Nanobody side chains at the surface of VapC

The starting design is a 122-residue nanobody modelled against the tRNA(fMet)-specific endonuclease VapC.

Target sequence: MIYVLDTHVLIWYFIGSKRLKRKLREKIEEVRNAGGRLLVPTIVLAEALAIAEKGKVKFDFQDMYQLIKNESEFEIISFSPEILEEVLHTQIPEIHDRIIVATAKFYKAWILTKDKIIRESGEVEKL

Starting nanobody: QVQLQESGGGLVQAGGSLRLSCAASGTISKIKSSGWYRQAPGKERELVAGINIYGIRAYADSVKGRFTISRDNAKNTVYLQMNSLKPEDTAVYYCAVSTNTNLIDEPSEDYWGQGTQVTVSS

Computed backbone of the complex, before any changes:
Amino acid sequence: MIYVLDTHVLIWYFIGSKRLKRKLREKIEEVRNAGGRLLVPTIVLAEALAIAEKGKVKFDFQDMYQLIKNESEFEIISFSPEILEEVLHTQIPEIHDRIIVATAKFYKAWILTKDKIIRESGEVEKL
Amino acid sequence: QVQLQESGGGLVQAGGSLRLSCAASGTISKIKSSGWYRQAPGKERELVAGINIYGIRAYADSVKGRFTISRDNAKNTVYLQMNSLKPEDTAVYYCAVSTNTNLIDEPSEDYWGQGTQVTVSS
């Protein structure tokens, strides 16, 4: 199974926030323990950087980034022209979420998200 | 069943440095996050720095760039390196640990040290 992490799920997981629902946390731990694949789009990393810099959620972005780079179950996925073509066929209003969903579609992955618009879109498999 | 022993506090002139240590003993295998808190007279206790088992660190804005939290897993010890100290850093510093990975959500800390005084003179 291949899973894409949206921005808040990624951050909440790593900082241990109670805002991450138990089901999503358990799924991430399950995938990590089984040697599965957790995809982290570069747009998600850019958004996480912005969140850390604004101080809305206090965490060291560089720590998170280095961990993601160094752990084999995490795969950083570039926003490529091929994914942009998928964006053209993705019906999500907000562009950053649209890119995240298109990435999941391109890799035939499930998405780990709490975003109601994404979950109700029917564009991609979700937990 | 976790015991925390803090050390390294004391009196230092402004601009100086101190290194706080917090050694954990007992049933430590379930510890998933550690942190330093401080409380100045007449103020509420505040998070200074935290680190979880993933290695993710968090800092209060007032100490970013001056304080560094680190962990020596072999010694079960968490450190707070405090550089460029200011009179405003004067407080009792508490080590705390938790059985969850939470860095910043209030009351997740399960075990607390007794505190060590840091006094920064001008």

Numbering runs sequentially along each chain and follows no antibody scheme. The nanobody sits on the target mainly through CDR2 and CDR3. CDR2 meets the helical residues Y13, F14, E29, D63 and M64, along with loop residue D60. CDR3 lies along target I15 and the following loop, at G16 and K18. In the nanobody's framework, D61 forms a salt bridge with target K58.

All structures and outcomes here are computed, so even a believable effect on binding remains an unmeasured prediction. Each round makes one swap in the incumbent, the best design so far, and is judged against it.

Round 1. Problem: Nanobody N52, in CDR2, hydrogen-bonds to the backbone of target F14. What does N52E do? Solution: The swap is predicted to be severely damaging, and the starting design remains the incumbent. The variant cannot be placed reliably on the target. Asparagine can donate a hydrogen bond to a backbone carbonyl and charged glutamate cannot, which may account for the loss.

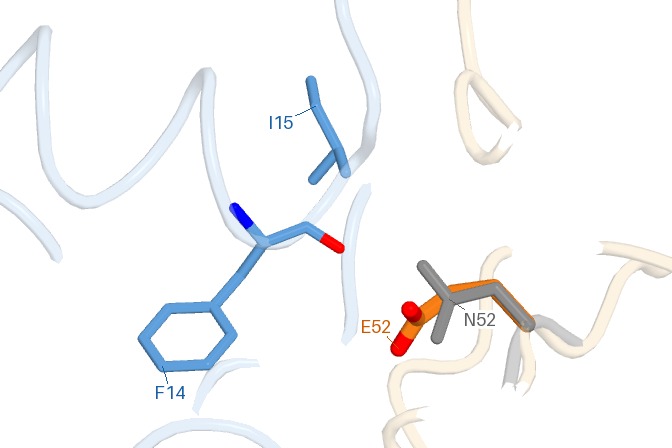
N52E is overlaid on the incumbent's pose near target F14 and I15, with the old side chain gray, the new one orange and target residues blue. The close-ups each come from a single predicted structure, whose polar contacts are dashed; some don't hold up in repeat predictions, and the text doesn't count them.

Round 2. Problem: The backbone of CDR2 residue R57 hydrogen-bonds to target D60 and D63, while its side chain forms a salt bridge with D63. How does R57T fare? Solution: This is predicted to be highly damaging and is dropped. No trustworthy pose emerges. Threonine offers the same backbone groups but lacks arginine's reach and charge, so the salt bridge probably matters.

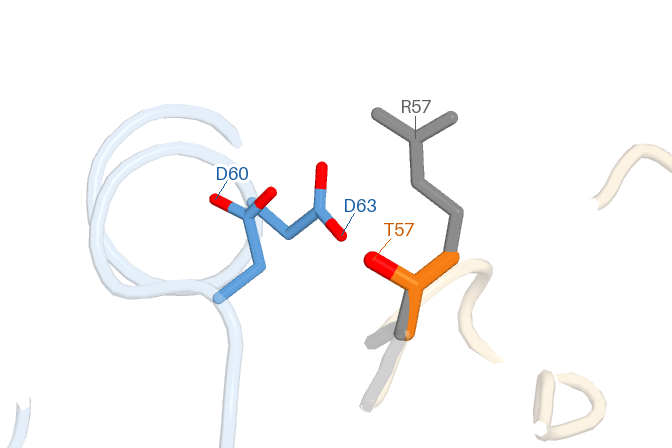
R57T is overlaid on the incumbent's pose beside target D60 and D63.

Round 3. Problem: In CDR3, N102 rests against target G16. What follows from N102S? Solution: Serine is predicted to be tolerated, with no real change, so the incumbent stays. It only grazes target I15 and G16, which suggests that asparagine's contact contributes little.

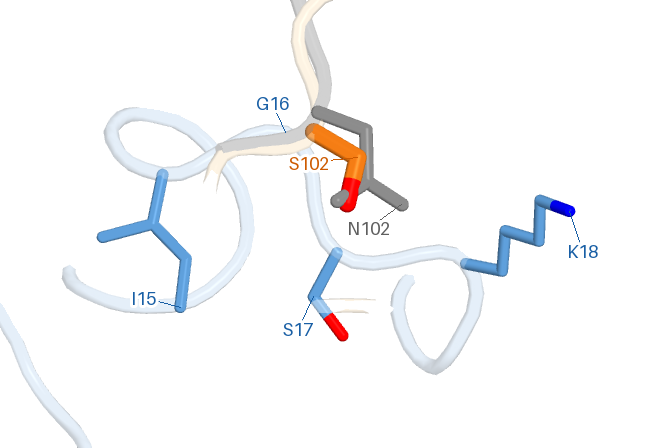
N102S is shown with target I15, G16, S17 and K18.

Round 4. Problem: N52V puts a branched hydrocarbon where the nanobody hydrogen-bonds to the backbone of target F14. What is the effect? Solution: The swap is predicted to be damaging and is set aside. Valine leans on target I15, while nanobody Y54 gains contact with L67 and E106 with K18. However, the F14 bond is gone, and nanobody L103 loses its backbone bond and packing with I15. The added contacts apparently cannot repay those losses.

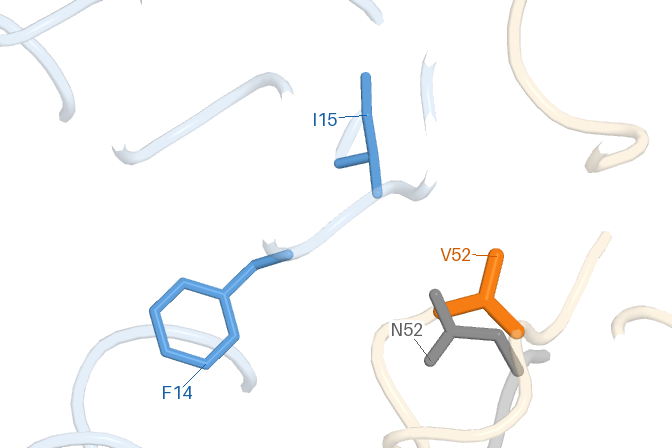
N52V is shown with target F14 and I15.

Round 5. Problem: Nanobody A58, in CDR2, only brushes target K58 and F59. What happens with the larger side chain of A58L? Solution: Leucine is predicted to be damaging, and alanine stays. The new side chain does press against target K58, but its bulk may keep CDR2 from settling against that loop.

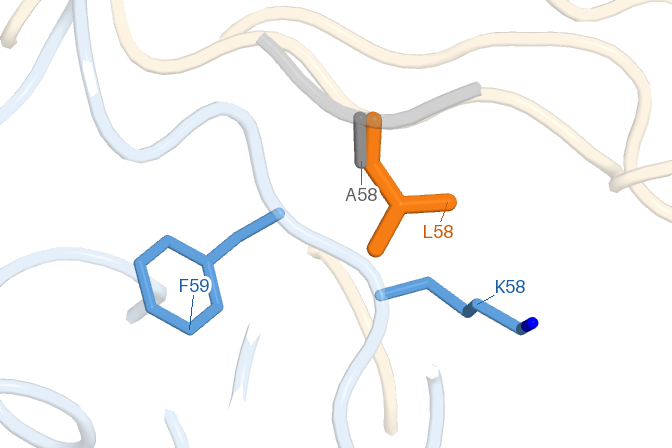
A58L is shown with target K58 and F59.

Round 6. Problem: A58V puts a shorter, branched side chain at the same light contact with target K58 and F59. How does it compare with alanine? Solution: It too is predicted to be damaging and is not kept. Valine touches target V57, K58 and F59, but nanobody Y54 loses its hydrogen bond to Y13, N102 its packing with G16 and L103 its packing with I15. Extra volume here seems to shift the wider interface.

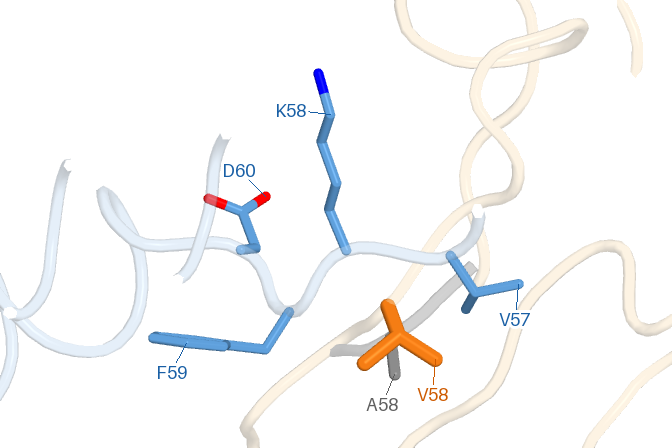
A58V is shown with target V57, K58, F59 and D60.

Round 7. Problem: CDR2 residue G55 makes glancing contact with target D63. What comes of G55L? Solution: The incumbent stands, because the swap is predicted to be damaging. Leucine likewise only skims D63, so the contacts do not explain the result. The loop may need a backbone shape that glycine adopts more easily.

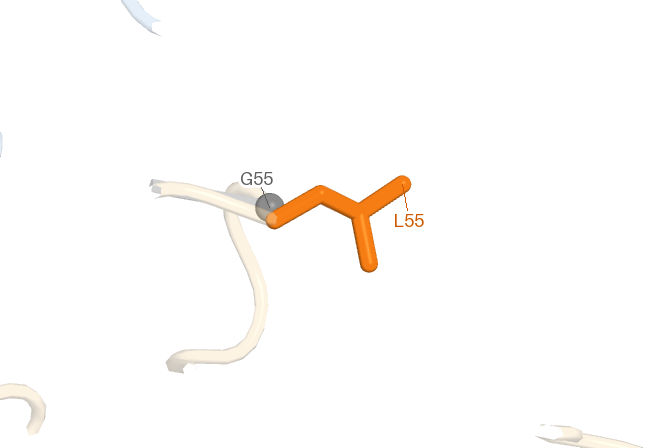
G55L is shown with no target residue near enough to be drawn.

Round 8. Problem: I56, in CDR2, nestles against target F14, D63 and M64. What does I56P do? Solution: Proline is predicted to be severely damaging and is discarded. The modelling finds no dependable arrangement for the pair. Proline's ring restricts the backbone and has less reach than isoleucine, so it probably fits this largely hydrophobic patch poorly.

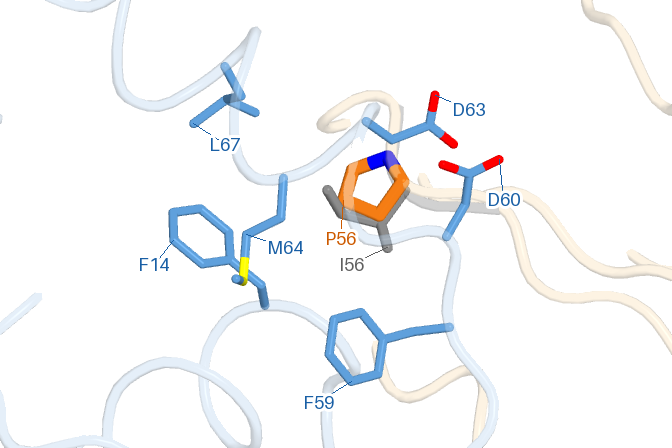
I56P is overlaid on the incumbent's pose among target F14, F59, D60, D63, M64 and L67.

Round 9. Problem: A58Y brings an aromatic ring to the spot where the nanobody's alanine lightly meets target K58 and F59. What results? Solution: The swap is predicted to be damaging, so alanine remains. Tyrosine lies against K58, and nanobody I56 gains contact with target F59. Meanwhile, nanobody Y54 loses its hydrogen bonds to Y13 and E29, and D61 its salt bridge with K58. Crowding is again a likely cause.

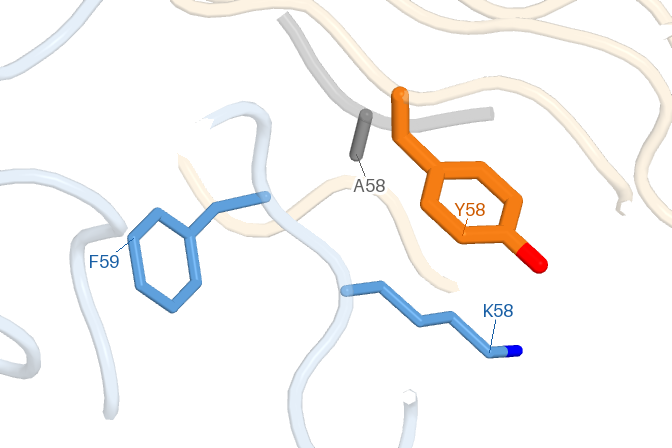
A58Y is shown with target K58 and F59.

Round 10. Problem: Nanobody Y59, in CDR2, scarcely reaches target K58. How does Y59W fare? Solution: Tryptophan is predicted to be tolerated but brings no clear gain, and it is not adopted. It lies against target F59 and D60, while nanobody R57 adds a salt bridge with D60 and D61 packs against K58. There seems to be room for the larger ring, although more contact does not improve the prediction.

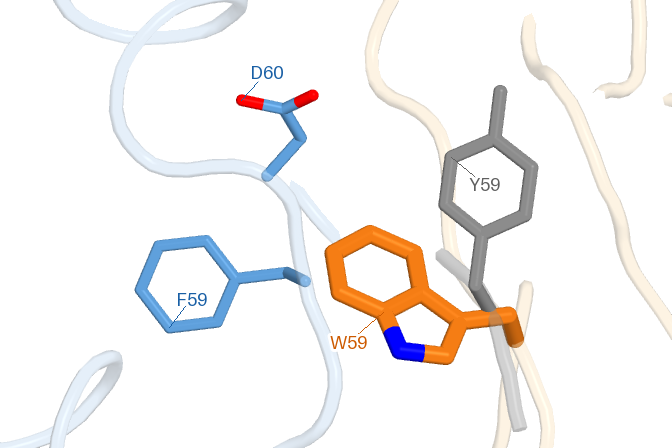
Y59W is shown with target F59 and D60.

Round 11. Problem: CDR3 residue I104 makes hydrophobic contact with target I15. What happens when I104D introduces a charge? Solution: The change is predicted to be tolerated, leaving the incumbent in place. Aspartate hydrogen-bonds to target S17 instead. This position borders both a hydrophobic residue and a polar loop, so one interaction plausibly substitutes for the other.

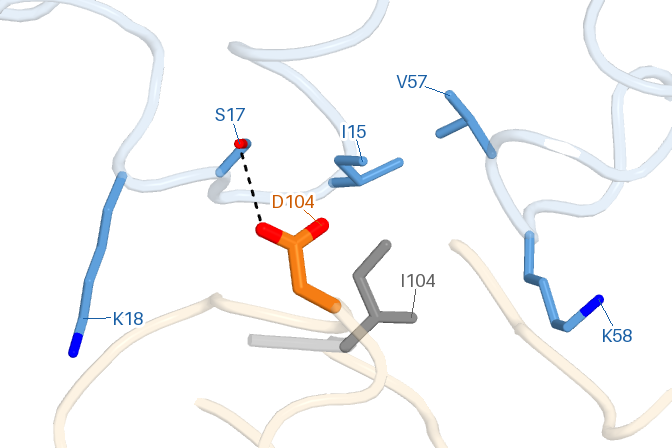
I104D is shown with target I15, S17, K18, V57 and K58.

Round 12. Problem: A58I places isoleucine at the nanobody's faint contact with target K58 and F59. What is the outcome? Solution: Isoleucine is predicted to be damaging and is not carried forward. It packs against both residues, and nanobody R57 gains a salt bridge with target D60, so the contacts alone do not explain the decline. Still, leucine, valine, tyrosine and isoleucine all trail alanine, which points to a size limit.

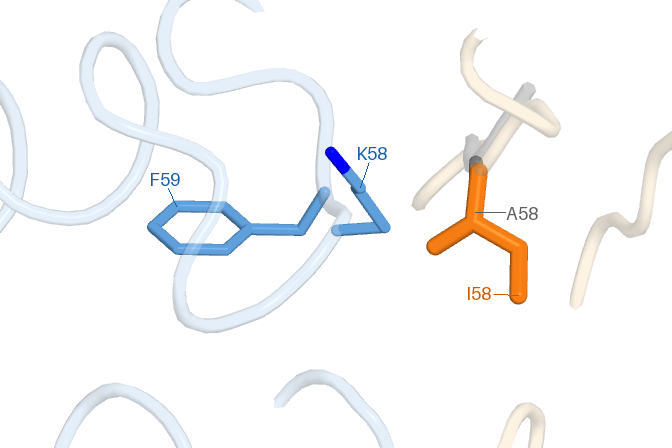
A58I is shown with target K58 and F59.

Round 13. Problem: N102Q lengthens the CDR3 side chain that rests on target G16. What does the extra reach do? Solution: Glutamine is predicted to be tolerated, with essentially no change, and asparagine stays. It contacts target K18 instead, and nanobody A58 settles against K58. Together with the serine result, this suggests that position 102 is indifferent among these neutral polar residues.

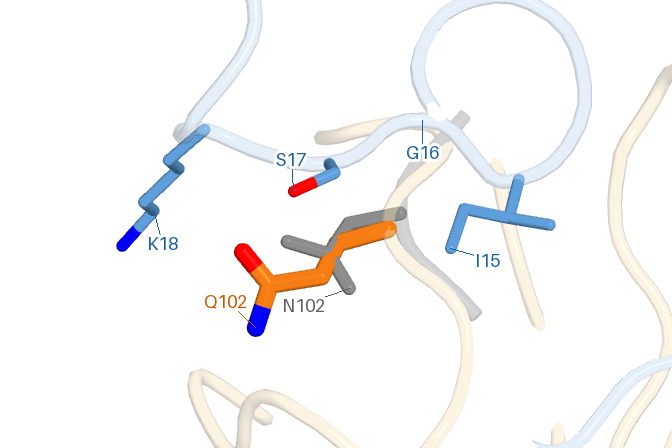
N102Q is shown with target I15, G16, S17 and K18.

Round 14. Problem: L103, in CDR3, lies against target I15 and shares a backbone hydrogen bond with it. What follows when L103G removes the side chain? Solution: The swap is predicted to be advantageous, and this variant becomes the incumbent. G103 bonds backbone to backbone with target G16, while nanobody I104 takes over the backbone bond with I15. Nanobody D105 gains packing with I15, and A58 with K58, although Y54 loses its contacts with Y13 and E29. Shedding leucine's bulk probably lets CDR3 fit better along the target's backbone.

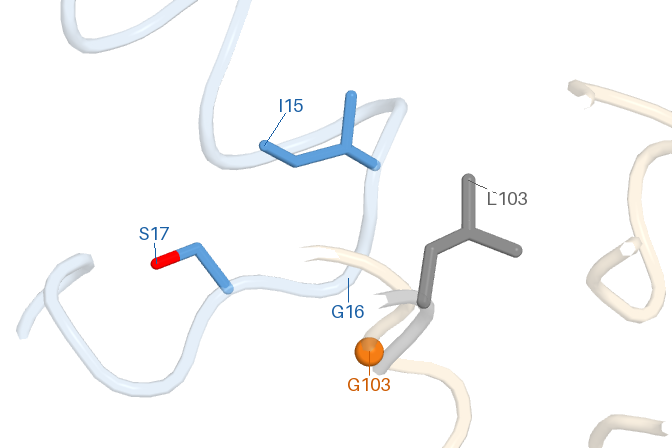
L103G is shown with target I15, G16 and S17.

Round 15. Problem: In the new incumbent, N52 still hydrogen-bonds to the backbone of target F14. What does N52F do? Solution: Phenylalanine is predicted to be damaging and is left behind. It contacts target I15 and F59, and nanobody Y54 regains packing with Y13 and its bond to E29. However, nanobody D61 loses its salt bridge with K58, and I104 its hold on I15. Like glutamate and valine, phenylalanine has no side-chain donor for the F14 backbone, a likely shared weakness.

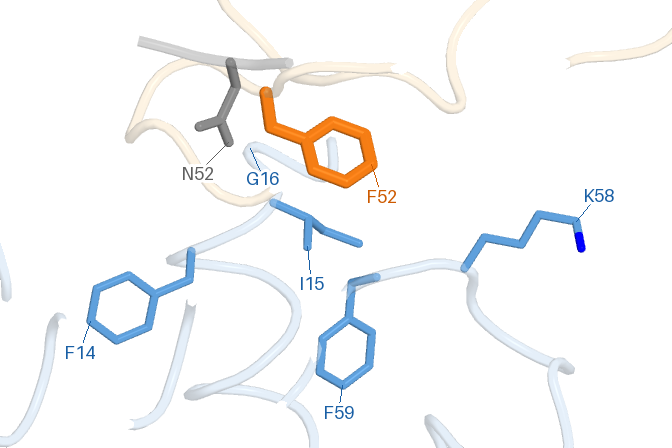
N52F is shown with target F14, I15, G16, K58 and F59.

Round 16. Problem: Nanobody I56 now touches target L67 as well as F14, D63 and M64. How does I56M compare? Solution: Methionine is predicted to be damaging, so isoleucine stays. It keeps those partners and adds target F59, while nanobody Y54 recovers packing with Y13 and its bond to E29. The contacts do not account for the decline. Isoleucine's branched shape may simply fit better than either flexible methionine or cyclic proline.

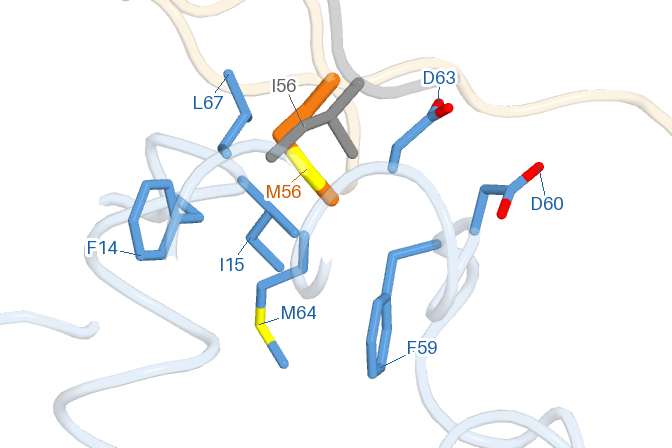
I56M is shown with target F14, I15, F59, D60, D63, M64 and L67.

Round 17. Problem: The incumbent's G103 shares a backbone hydrogen bond with target G16. What is the effect of G103S? Solution: Serine is predicted to be advantageous, and the variant becomes the incumbent. It only brushes target I15, G16 and S17, so its own contacts do not explain the gain. Both glycine and serine improve on leucine, suggesting that small size matters more here than glycine's flexibility.

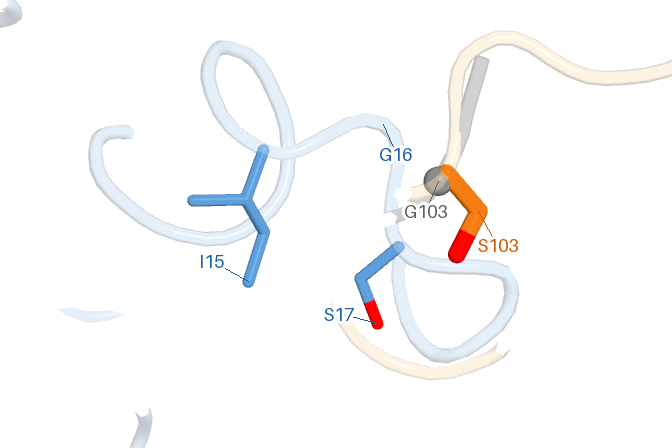
G103S is shown with target I15, G16 and S17.

The best design overall is the round 17 variant. It differs from the start only by L103S, reached by way of glycine, and is predicted to bind much better, with moderate confidence in the modelled interface.

Final nanobody: QVQLQESGGGLVQAGGSLRLSCAASGTISKIKSSGWYRQAPGKERELVAGINIYGIRAYADSVKGRFTISRDNAKNTVYLQMNSLKPEDTAVYYCAVSTNTNSIDEPSEDYWGQGTQVTVSS

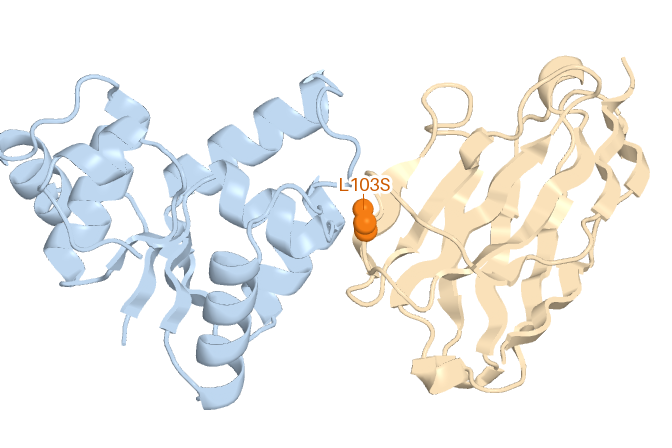
The whole final complex is shown with the target pale blue, the nanobody pale orange and the side chain that differs from the start as orange spheres.

Against this target, the predictions favor a CDR2 built around N52 for its hydrogen bond to the F14 backbone, I56 for the patch of F14, D63, M64 and L67, and R57 for its backbone bond to D60 and salt bridge with D63. Nanobody position 55 prefers glycine to leucine, and position 58 prefers alanine beside target K58. In the final model, nanobody Y54 hydrogen-bonds to Y13 and E29 and framework D61 pairs with K58, although neither nanobody residue is tested by a swap.

In CDR3, the predictions favor a small residue at position 103, with serine the best of those tried. In the final model, nanobody I104 holds target I15 through packing and a backbone bond, D105 hydrogen-bonds to S17, and both D105 and E106 form salt bridges with R19. There is some latitude elsewhere: in the starting design, serine or glutamine at 102, aspartate at 104 and tryptophan at CDR2 position 59 are each predicted to be tolerated.

The changes to avoid, on these predictions, are acidic or hydrophobic replacements at nanobody position 52, proline or methionine at 56, loss of the arginine at 57, and added bulk at 55, 58 or 103.